The site on this ABM domain-containing protein posed a mixed chemical problem. Its helices presented aromatic side chains among lysines and acidic residues, so an antibody had to cover a greasy patch while accommodating charges of both signs. Nothing was measured at the bench, and every structure and outcome here came from a model that predicts protein structures.

Target sequence: MIFIALKAKIRPEKRDEWLKGIAQYTADVNAEPGNISFEYFESTEHPNEFAILEAFVDSAAGEAHVAMDHVKKFFEWMPYQVAERPKIIYQELDGWNDMAEVTPAE

Starting antibody Fv: VH: QVQLVQSGAEVKKPGSSVKVSCKASGGTFTDYAIHWVRQAPGQGLEWIGRIEPEDGETNYNQKFKGRATITADKSTSTAYMELSSLRSEDTAVYYCARSPKSRDGYLDYWGQGTLVTVSS VL: QIQLTQSPSSLSASVGDRVTITCSASSSVLFIYWYQQKPGKAPKAWIYYNDDLESGVPSRFSGSGSGTDYTLTISSLQPEDFATYYCQQGFSELFTFGGGTKVEIK

Folding the sequences together gives this model.
């Protein structure tokens, strides 16, 4: 799978618009045939600092993703939301593993 | 109390220009963009353009680029829209409306409208 | 430039009916806004960010949709809902309106 992590700082005055837009974008990305997951998180220590974790089945699914109209529209809109250039990493990985050290208590 | 108050109705001849004013009161003038939207008799809404009063940045509907000029005066909290080379099809009610920076793209309050009639 | 096509252009319905108005975009959009306009009056902000009701808008109104296809629904039509409804899209640079849907009460 292709795994992507993105970090973004959102302009404080854009927070409500950002939350609406990223929720809609999450629904649109999750509807793509090649999407495994798309999830967004806000830092509890740093308001308006977000992380996005994405996974796609393979490189072809990732390439198909970036060619979609909703993705192009999102990238046209995102510059007006962020306080600075977002940071991104991505790599091909086998997927998530269970942490054997941690079992929920009864 | 938020108010957008527009200048009065105007009658113009073809080939002339019109300048409509929109005075904002209540709130901070530089916290939102001013948009101009027109409505011909019995027709729908048509976006003309907008201005950011803080820095004077403008954007126009391509249909009106070259004929429409939108300006703002921060000292009087007033926006203006000037439309040149008027034709009979420019007969419409012209609205100003505002878009808060926190909700970009949303026109939350509208002026009362200004009827511009273009006739020979 | 994104074109918005509203359907129907007009409708007539009875008090208590469920009414659905559609707004179709020529390409994907992130946010649709809705405005109510009564004869001889300026438009009023009605729904923002696809599905958020403006203050004072009755809960019988709702918005939904994603991508290119959006709807405004009135769950139980009331006499005061007689108006023309417009959808709109855009941010910062280019705004477009739908052609409007006139709602008449039988």
């Amino acid at each position: 799978m292709i795994f992507i992590a993105l970090k973004a700082k959102i302009r404080p005055e854009k927070r409500d618009e950002w939350l609406k837009g990223i929720a809609q974008y999450t629904a649109d990305v999750n509807a793509e045939p090649g999407n495994i997951s798309f999830e967004y998180f806000e830092s509890t220590e740093h308001p308006n600092e977000f992380a996005i974790l994405e996974a796609f089945v393979d490189s072809a699914a990732g390439e198909a993703h970036v060619a979609m109209d909703h993705v192009k529209k999102f990238f046209e809109w995102m510059p007006y939301q962020v306080a600075e250039r977002p940071k991104i990493i991505y790599q091909e990985l086998d997927g998530w593993n269970d942490m054997a050290e941690v079992t929920p208590a009864e | 109390q938020v108010q957008l108050v527009q200048s009065g109705a105007e009658v113009k001849k073809p080939g002339s220009s019109v300048k409509v004013s929109c005075k904002a009161s209540g709130g901070t003038f530089t916290d939102y963009a001013i948009h101009w939207v027109r409505q011909a008799p019995g027709q729908g809404l048509e976006w003309i353009g907008r201005i950011e009063p803080e820095d004077g940045e403008t954007n126009y509907n391509q249909k009106f680029k070259g004929r429409a000029t939108i300006t703002a005066d921060k000292s009087t909290s007033t926006a203006y829209m000037e439309l040149s080379s008027l034709r009979s099809e420019d007969t419409a009610v012209y609205y100003c409306a505002r878009s808060p920076k926190s909700r970009d793209g949303y026109l939350d309050y509208w002026g009362q409208g200004t009827l511009v009639t273009v006739s020979s | 430039q994104i074109q918005l096509t509203q359907s129907p252009s007009s409708l007539s319905a009875s008090v208590g009916d469920r009414v659905t108005i559609t707004c179709s975009a020529s390409s994907s959009v992130l946010f649709i806004y809705w405005y109510q306009q009564k004869p001889g009056k300026a438009p009023k902000a009605w729904i923002y960010y696809n599905d958020d009701l403006e203050s004072g808008v009755p809960s019988r109104f709702s918005g939904s949709g994603s991508g290119t296809d959006y709807t405004l629904t009135i769950s139980s039509l009331q006499p005061e809902d007689f108006a023309t409804y417009y959808c709109q899209q855009g941010f910062s640079e280019l705004f477009t309106f739908g052609g409007g849907t006139k709602v008449e009460i039988k």

Numbering is sequential along each chain. Antibody residues are labelled heavy or light, and the parent is the best design at that point.

## Variant 1

Light L30R and light D52G came together. The leucine had rested against target Gly21, Gln24 and Trp77, and the aspartate had formed a salt bridge with target Lys20. Predicted affinity fell sharply, and the parent stayed. No reliable pose emerged. Putting a charge on a hydrophobic patch and removing a salt bridge could each have hurt.

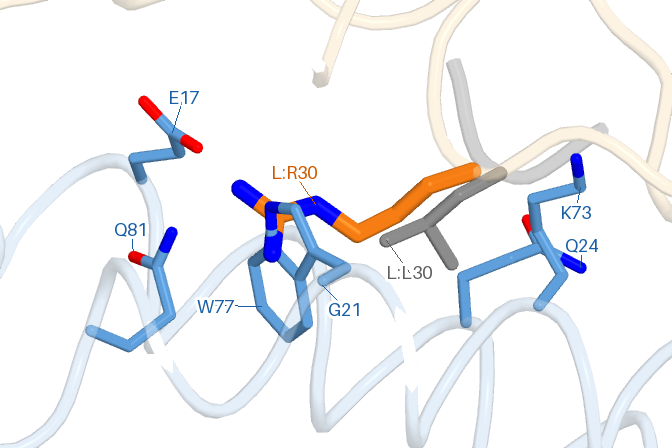
Light L30R laid onto the parent's pose near target Gly21, Gln24 and Trp77, with the old side chain gray, the new one orange and target residues blue. The close-ups each come from a single predicted structure, whose polar contacts are dashed; a bond that most other predictions lack is treated as absent in the text.

## Variant 2

Light Y49D replaced a ring lying against target Glu17 and Lys20, while light F91L replaced one against target Glu76, Trp77 and Tyr80. The variant ranked lower and was dropped. Its placement was uncertain, but an aspartate near target Glu17 may have traded packing for charge repulsion.

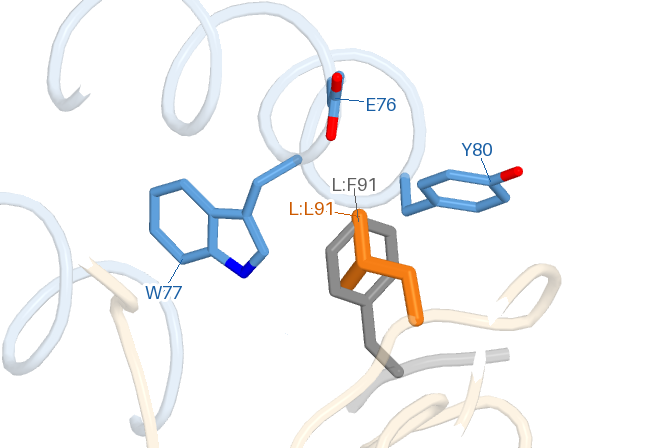
Light F91L beside target Glu76, Trp77 and Tyr80.

## Variant 3

Heavy D104K changed an aspartate that had made a salt bridge with target Lys14 and a backbone hydrogen bond with target Glu17. The predicted loss was large, so the aspartate remained. The model could not settle on a pose, plausibly because an attractive pair had become two neighbouring positive charges.

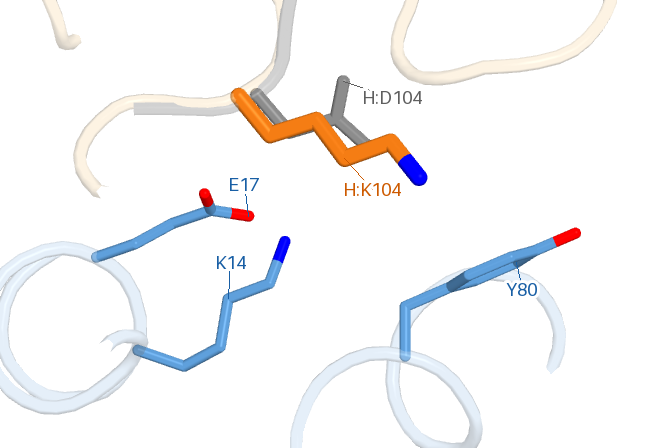
Heavy D104K laid onto the parent's pose near target Lys14, Glu17 and Tyr80.

## Variant 4

The light chain received S28D, D52E and F91D. The serine had touched target Asp69, the aspartate had paired with target Lys20, and the phenylalanine had covered target Glu76, Trp77 and Tyr80. By the model, this variant was less likely to bind, and it was set aside. No dependable contacts could be read, though new carboxylates near target Asp69 and Glu76 may have been repelled.

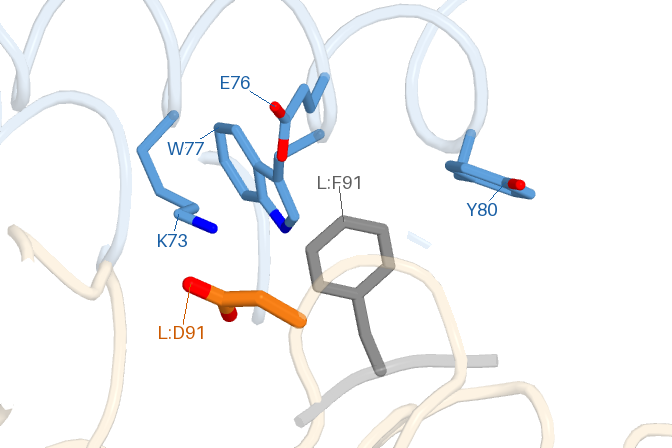
Light F91D laid onto the parent's pose near target Glu76, Trp77 and Tyr80.

## Variant 5

Light V29W enlarged a CDR-L1 residue that had only grazed target Lys73. The modelled interface deteriorated badly, and the valine was retained. With no trustworthy pose, one could only infer that the bulky indole disturbed the loop and its neighbouring contact residues.

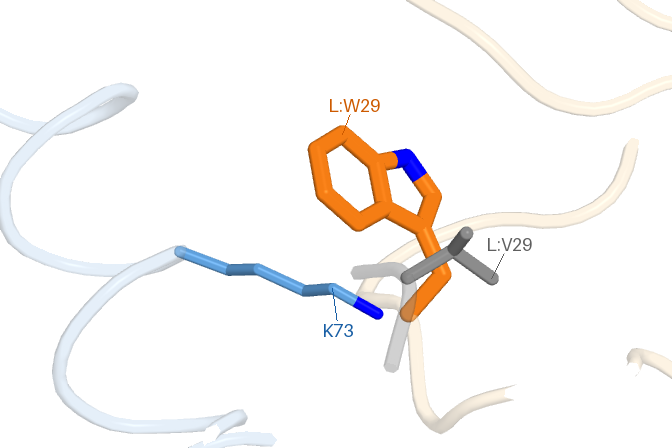
Light V29W beside target Lys73.

## Variant 6

Light F31E exchanged a ring that had contacted target Glu17, Lys20, Gly21 and Trp77 for an acid. This ranked far lower and was discarded. The model found no convincing arrangement. Glutamate could in principle have paired with target Lys20, but losing the ring's nonpolar surface probably mattered more.

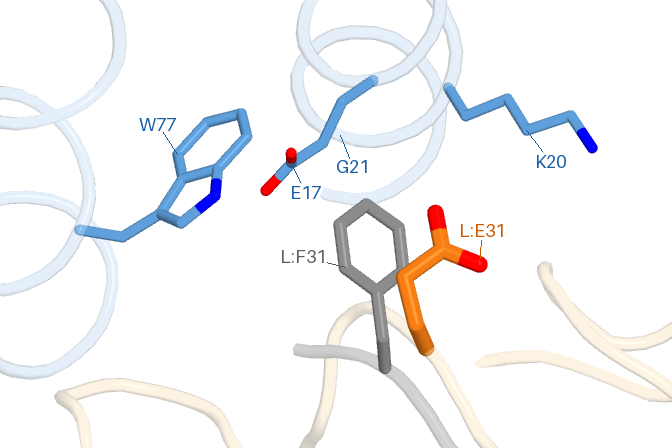
Light F31E among target Glu17, Lys20, Gly21 and Trp77.

## Variant 7

Heavy P100L altered a CDR-H3 proline with no consistent target contact. Predicted affinity rose, and the variant became the parent. The leucine made no lasting contact either, so contacts did not explain the gain. Proline restricts the backbone, and replacing it may have let the loop settle differently.

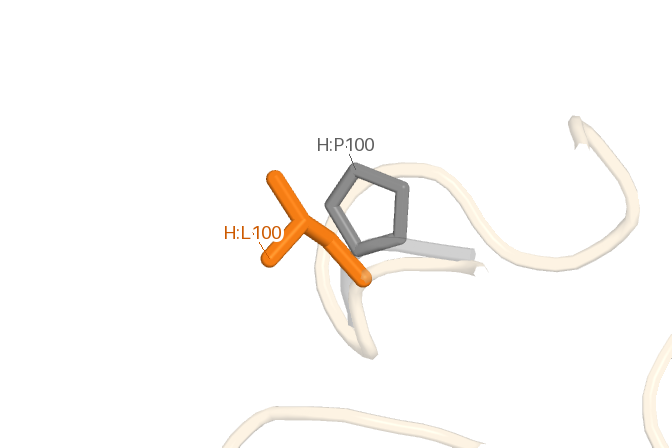
Heavy P100L, with no target residue near enough to draw.

## Variant 8

Heavy D104E was combined with light L30F. In this parent, the aspartate only brushed target Lys14 and Glu17, and the leucine lay against target Gln24 and Trp77. The modelled interface improved, and both mutations were carried forward.

Heavy Glu104 packed against target Lys14 and formed a salt bridge with it. Light Phe30 reached target Gly21, Lys73, Phe74 and Trp77, with a backbone hydrogen bond to target Gln24. Light Ser28 gained a backbone hydrogen bond with target Lys73 and light Asn50 a hydrogen bond with target Gln24, while light Glu93 lost its bond to target Tyr80. The longer acid and broader ring probably both closed gaps, although this variant could not apportion the credit.

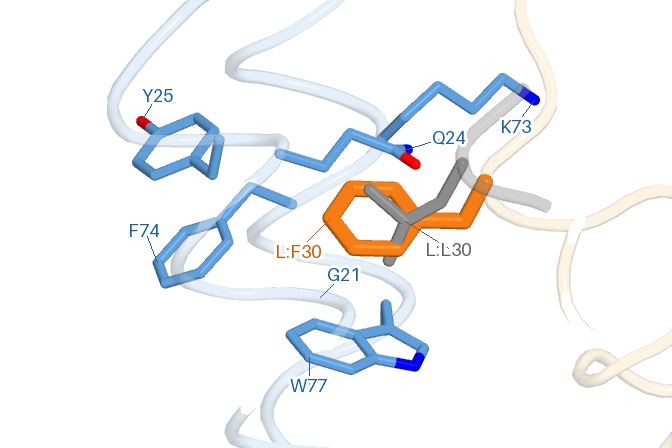
Light L30F among target Gly21, Gln24, Lys73, Phe74 and Trp77.

## Variant 9

Heavy S102D changed a serine touching target Glu13, and heavy E104D shortened the acid paired with target Lys14. A large predicted loss left the parent in place. Heavy Asp102 still met target Glu13, now acid against acid, and heavy Asp104 scarcely reached target Lys14 or Glu17. The backbone hydrogen bonds at light Ser28 and Phe30 also disappeared. Repulsion and reduced reach were both plausible causes.

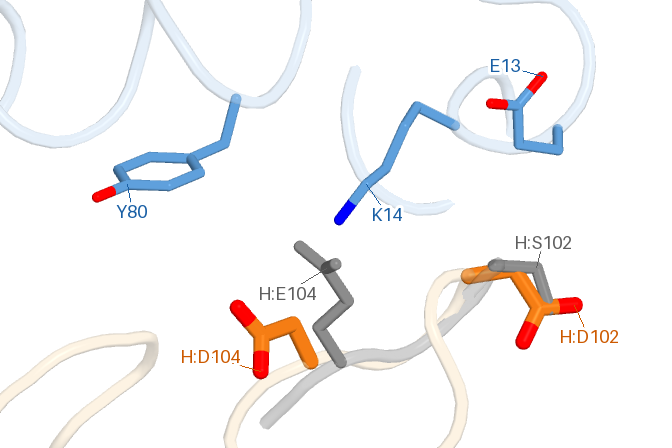
Heavy S102D and E104D near target Glu13, Lys14 and Tyr80.

## Variant 10

Light F31G removed the side chain lying against target Glu17, Lys20, Gly21 and Trp77. Predicted affinity fell steeply, and the phenylalanine stayed. No clear pose resulted. Since glutamate and glycine both fared poorly here, the missing ring was the simplest shared explanation.

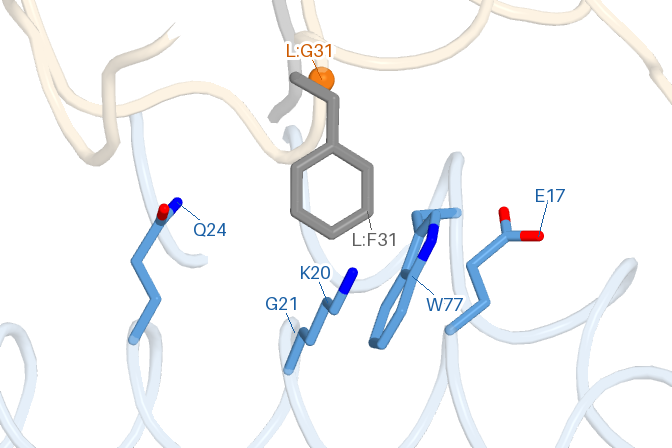
Light F31G near target Glu17, Lys20, Gly21 and Trp77.

## Variant 11

Heavy A33S and heavy Y106L accompanied light F91L. Neither heavy residue had steadily touched the target, whereas the phenylalanine had contacted target Glu76, Trp77 and Tyr80. The combination ranked higher and became the parent.

Light Leu91 kept the same partners, light Glu93 regained its hydrogen bond to target Tyr80, and the new heavy residues made no regular contact. Leucine evidently supplied enough hydrophobic surface, which cast suspicion on light Y49D in variant 2. No single mutation could be credited with the gain.

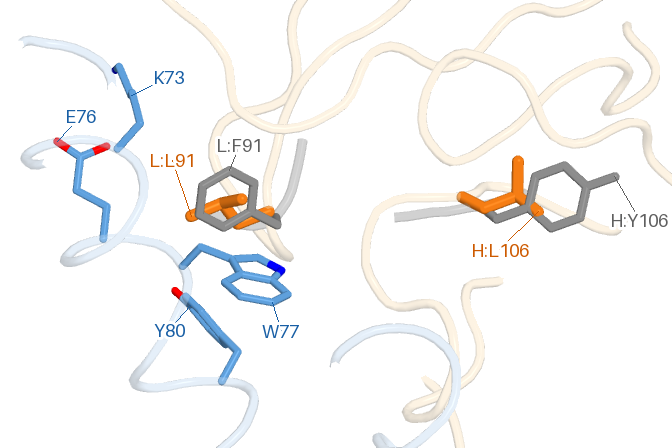
Light F91L and heavy Y106L with target Glu76, Trp77 and Tyr80.

## Variant 12

Heavy S33A, light F30L and light L91F restored starting residues. The serine had no stable contact, the phenylalanine had engaged target Gly21, Gln24, Lys73, Phe74 and Trp77, and the leucine had met target Glu76, Trp77 and Tyr80. The modelled interface deteriorated, so none was kept.

Light Phe91 retained those partners, but light Leu30 reached only target Gly21, Gln24 and Trp77. Light Ser28 traded its bond with target Lys73 for contact with target Asp69, the hydrogen bonds to target Gln24 vanished, and heavy Glu104 stopped packing against target Lys14. The smaller side chain at light position 30 seemed the likeliest cause.

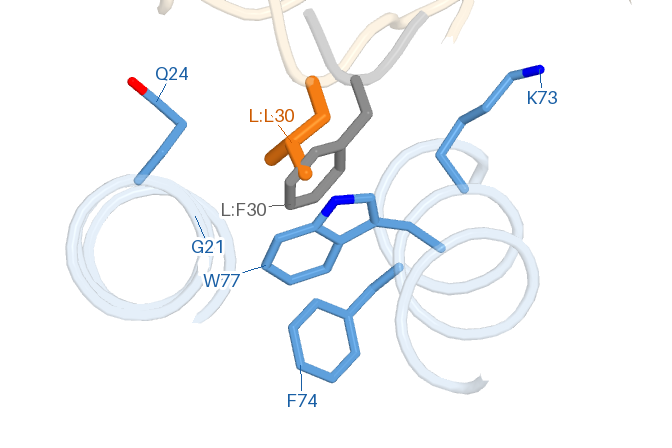
Light F30L near target Gly21, Gln24, Phe74 and Trp77.

## Variant 13

Heavy E54K reversed a charge in CDR-H2, where the glutamate had no persistent target partner. Predicted affinity was essentially unchanged, and the parent was retained. The lysine found no partner either, and heavy Ser102 lost contact with target Glu13. This position probably lay too far out for its charge to matter.

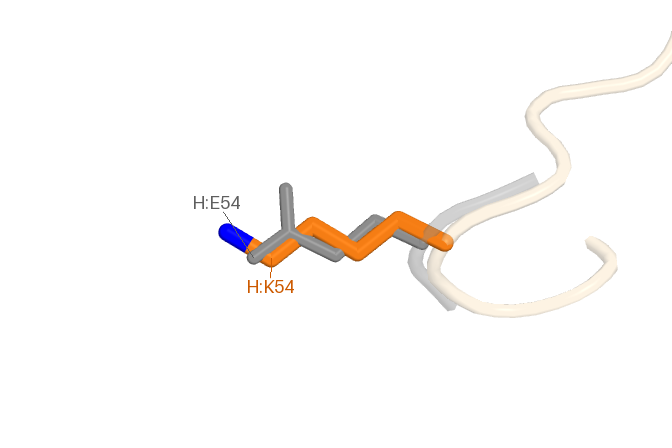
Heavy E54K, with no target residue close enough to show.

## Variant 14

Heavy S102D and heavy R103Q were joined by light F30Y. The serine had touched target Glu13, the arginine had skimmed target Glu17, and the phenylalanine had sat among target Gly21, Gln24, Lys73, Phe74 and Trp77. The model made this variant far less likely to bind, and it was dropped. Its pose was unresolved. An acid beside target Glu13 was again suspect, though losing the arginine's charge or burying a tyrosine hydroxyl could also have contributed.

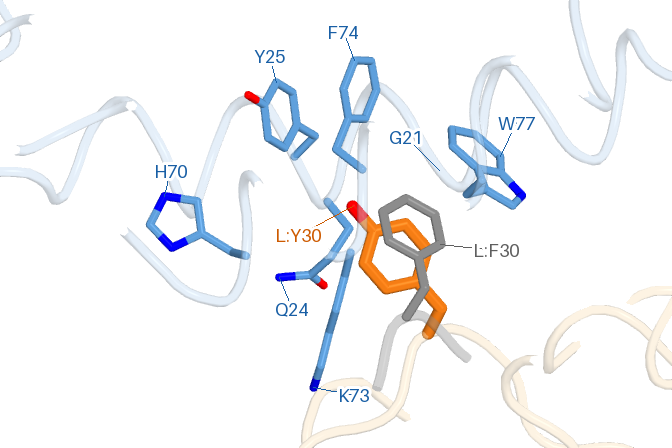
Light F30Y near target Gln24, Lys73, Phe74 and Trp77.

## Variant 15

Light F30L alone replaced the residue that had packed against target Gly21, Lys73, Phe74 and Trp77 and made a backbone hydrogen bond with target Gln24. It ranked far lower, and the parent stood.

Light Leu30 touched only target Gln24 and Trp77. Light Ser28 again exchanged its bond with target Lys73 for contact with target Asp69, and heavy Ser102 and Glu104 lost their packing on target Glu13 and Lys14. This isolated the value of the phenylalanine, which probably seated the wider interface by spanning the helices. The contacts did not explain why the loss was milder in variant 12.

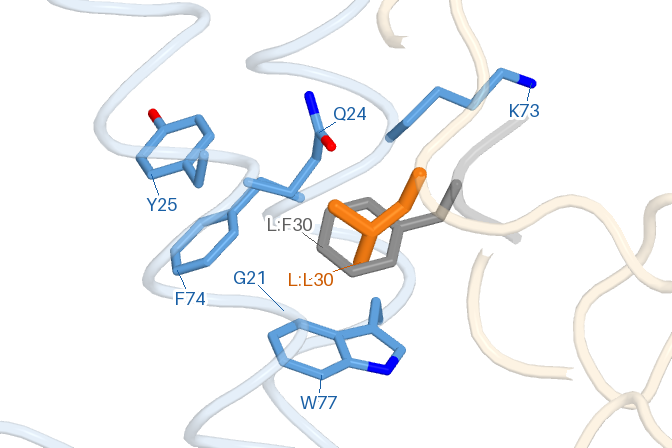
Light F30L among target Gly21, Gln24, Lys73, Phe74 and Trp77.

## The resulting design

Variant 11 was the best overall, carrying heavy A33S, P100L, D104E and Y106L with light L30F and F91L. It ranked far higher than the start, and its interface was predicted with moderate confidence.

Final sequence: VH: QVQLVQSGAEVKKPGSSVKVSCKASGGTFTDYSIHWVRQAPGQGLEWIGRIEPEDGETNYNQKFKGRATITADKSTSTAYMELSSLRSEDTAVYYCARSLKSREGLLDYWGQGTLVTVSS VL: QIQLTQSPSSLSASVGDRVTITCSASSSVFFIYWYQQKPGKAPKAWIYYNDDLESGVPSRFSGSGSGTDYTLTISSLQPEDFATYYCQQGLSELFTFGGGTKVEIK

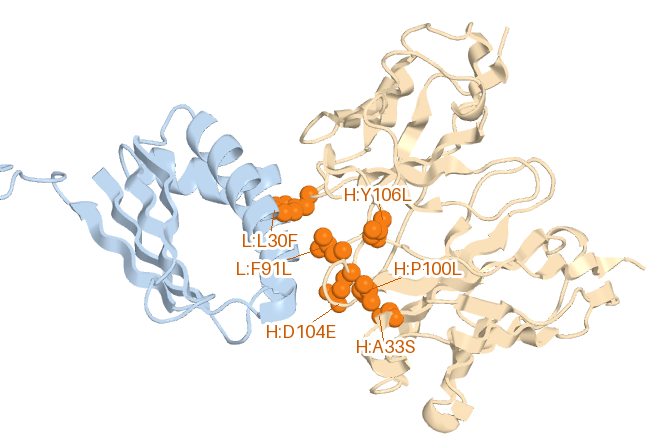
The whole final complex, with the target pale blue, the antibody pale orange and side chains that differ from the start as orange spheres.

The predictions favored a hydrophobic centre around target Trp77, built from phenylalanines at light positions 30 and 31 and a nonpolar residue such as leucine at light position 91. Around it, light Tyr49 lay against target Glu17 and Lys20, light Asp51 and Asp52 paired with target Lys20, and heavy Glu104 paired with target Lys14. Away from direct contact, leucine was preferred to proline at heavy position 100.

The clearest things to avoid were replacing either central phenylalanine with a smaller or charged residue, putting tryptophan at light position 29, and facing target Lys14 with another lysine. Variants that added acids near target Glu13, Glu17, Asp69 or Glu76 also ranked lower, though mostly with several mutations at once. By the model, this target wanted nonpolar side chains on its aromatic patch, with acids placed where they could reach a lysine without displacing that packing.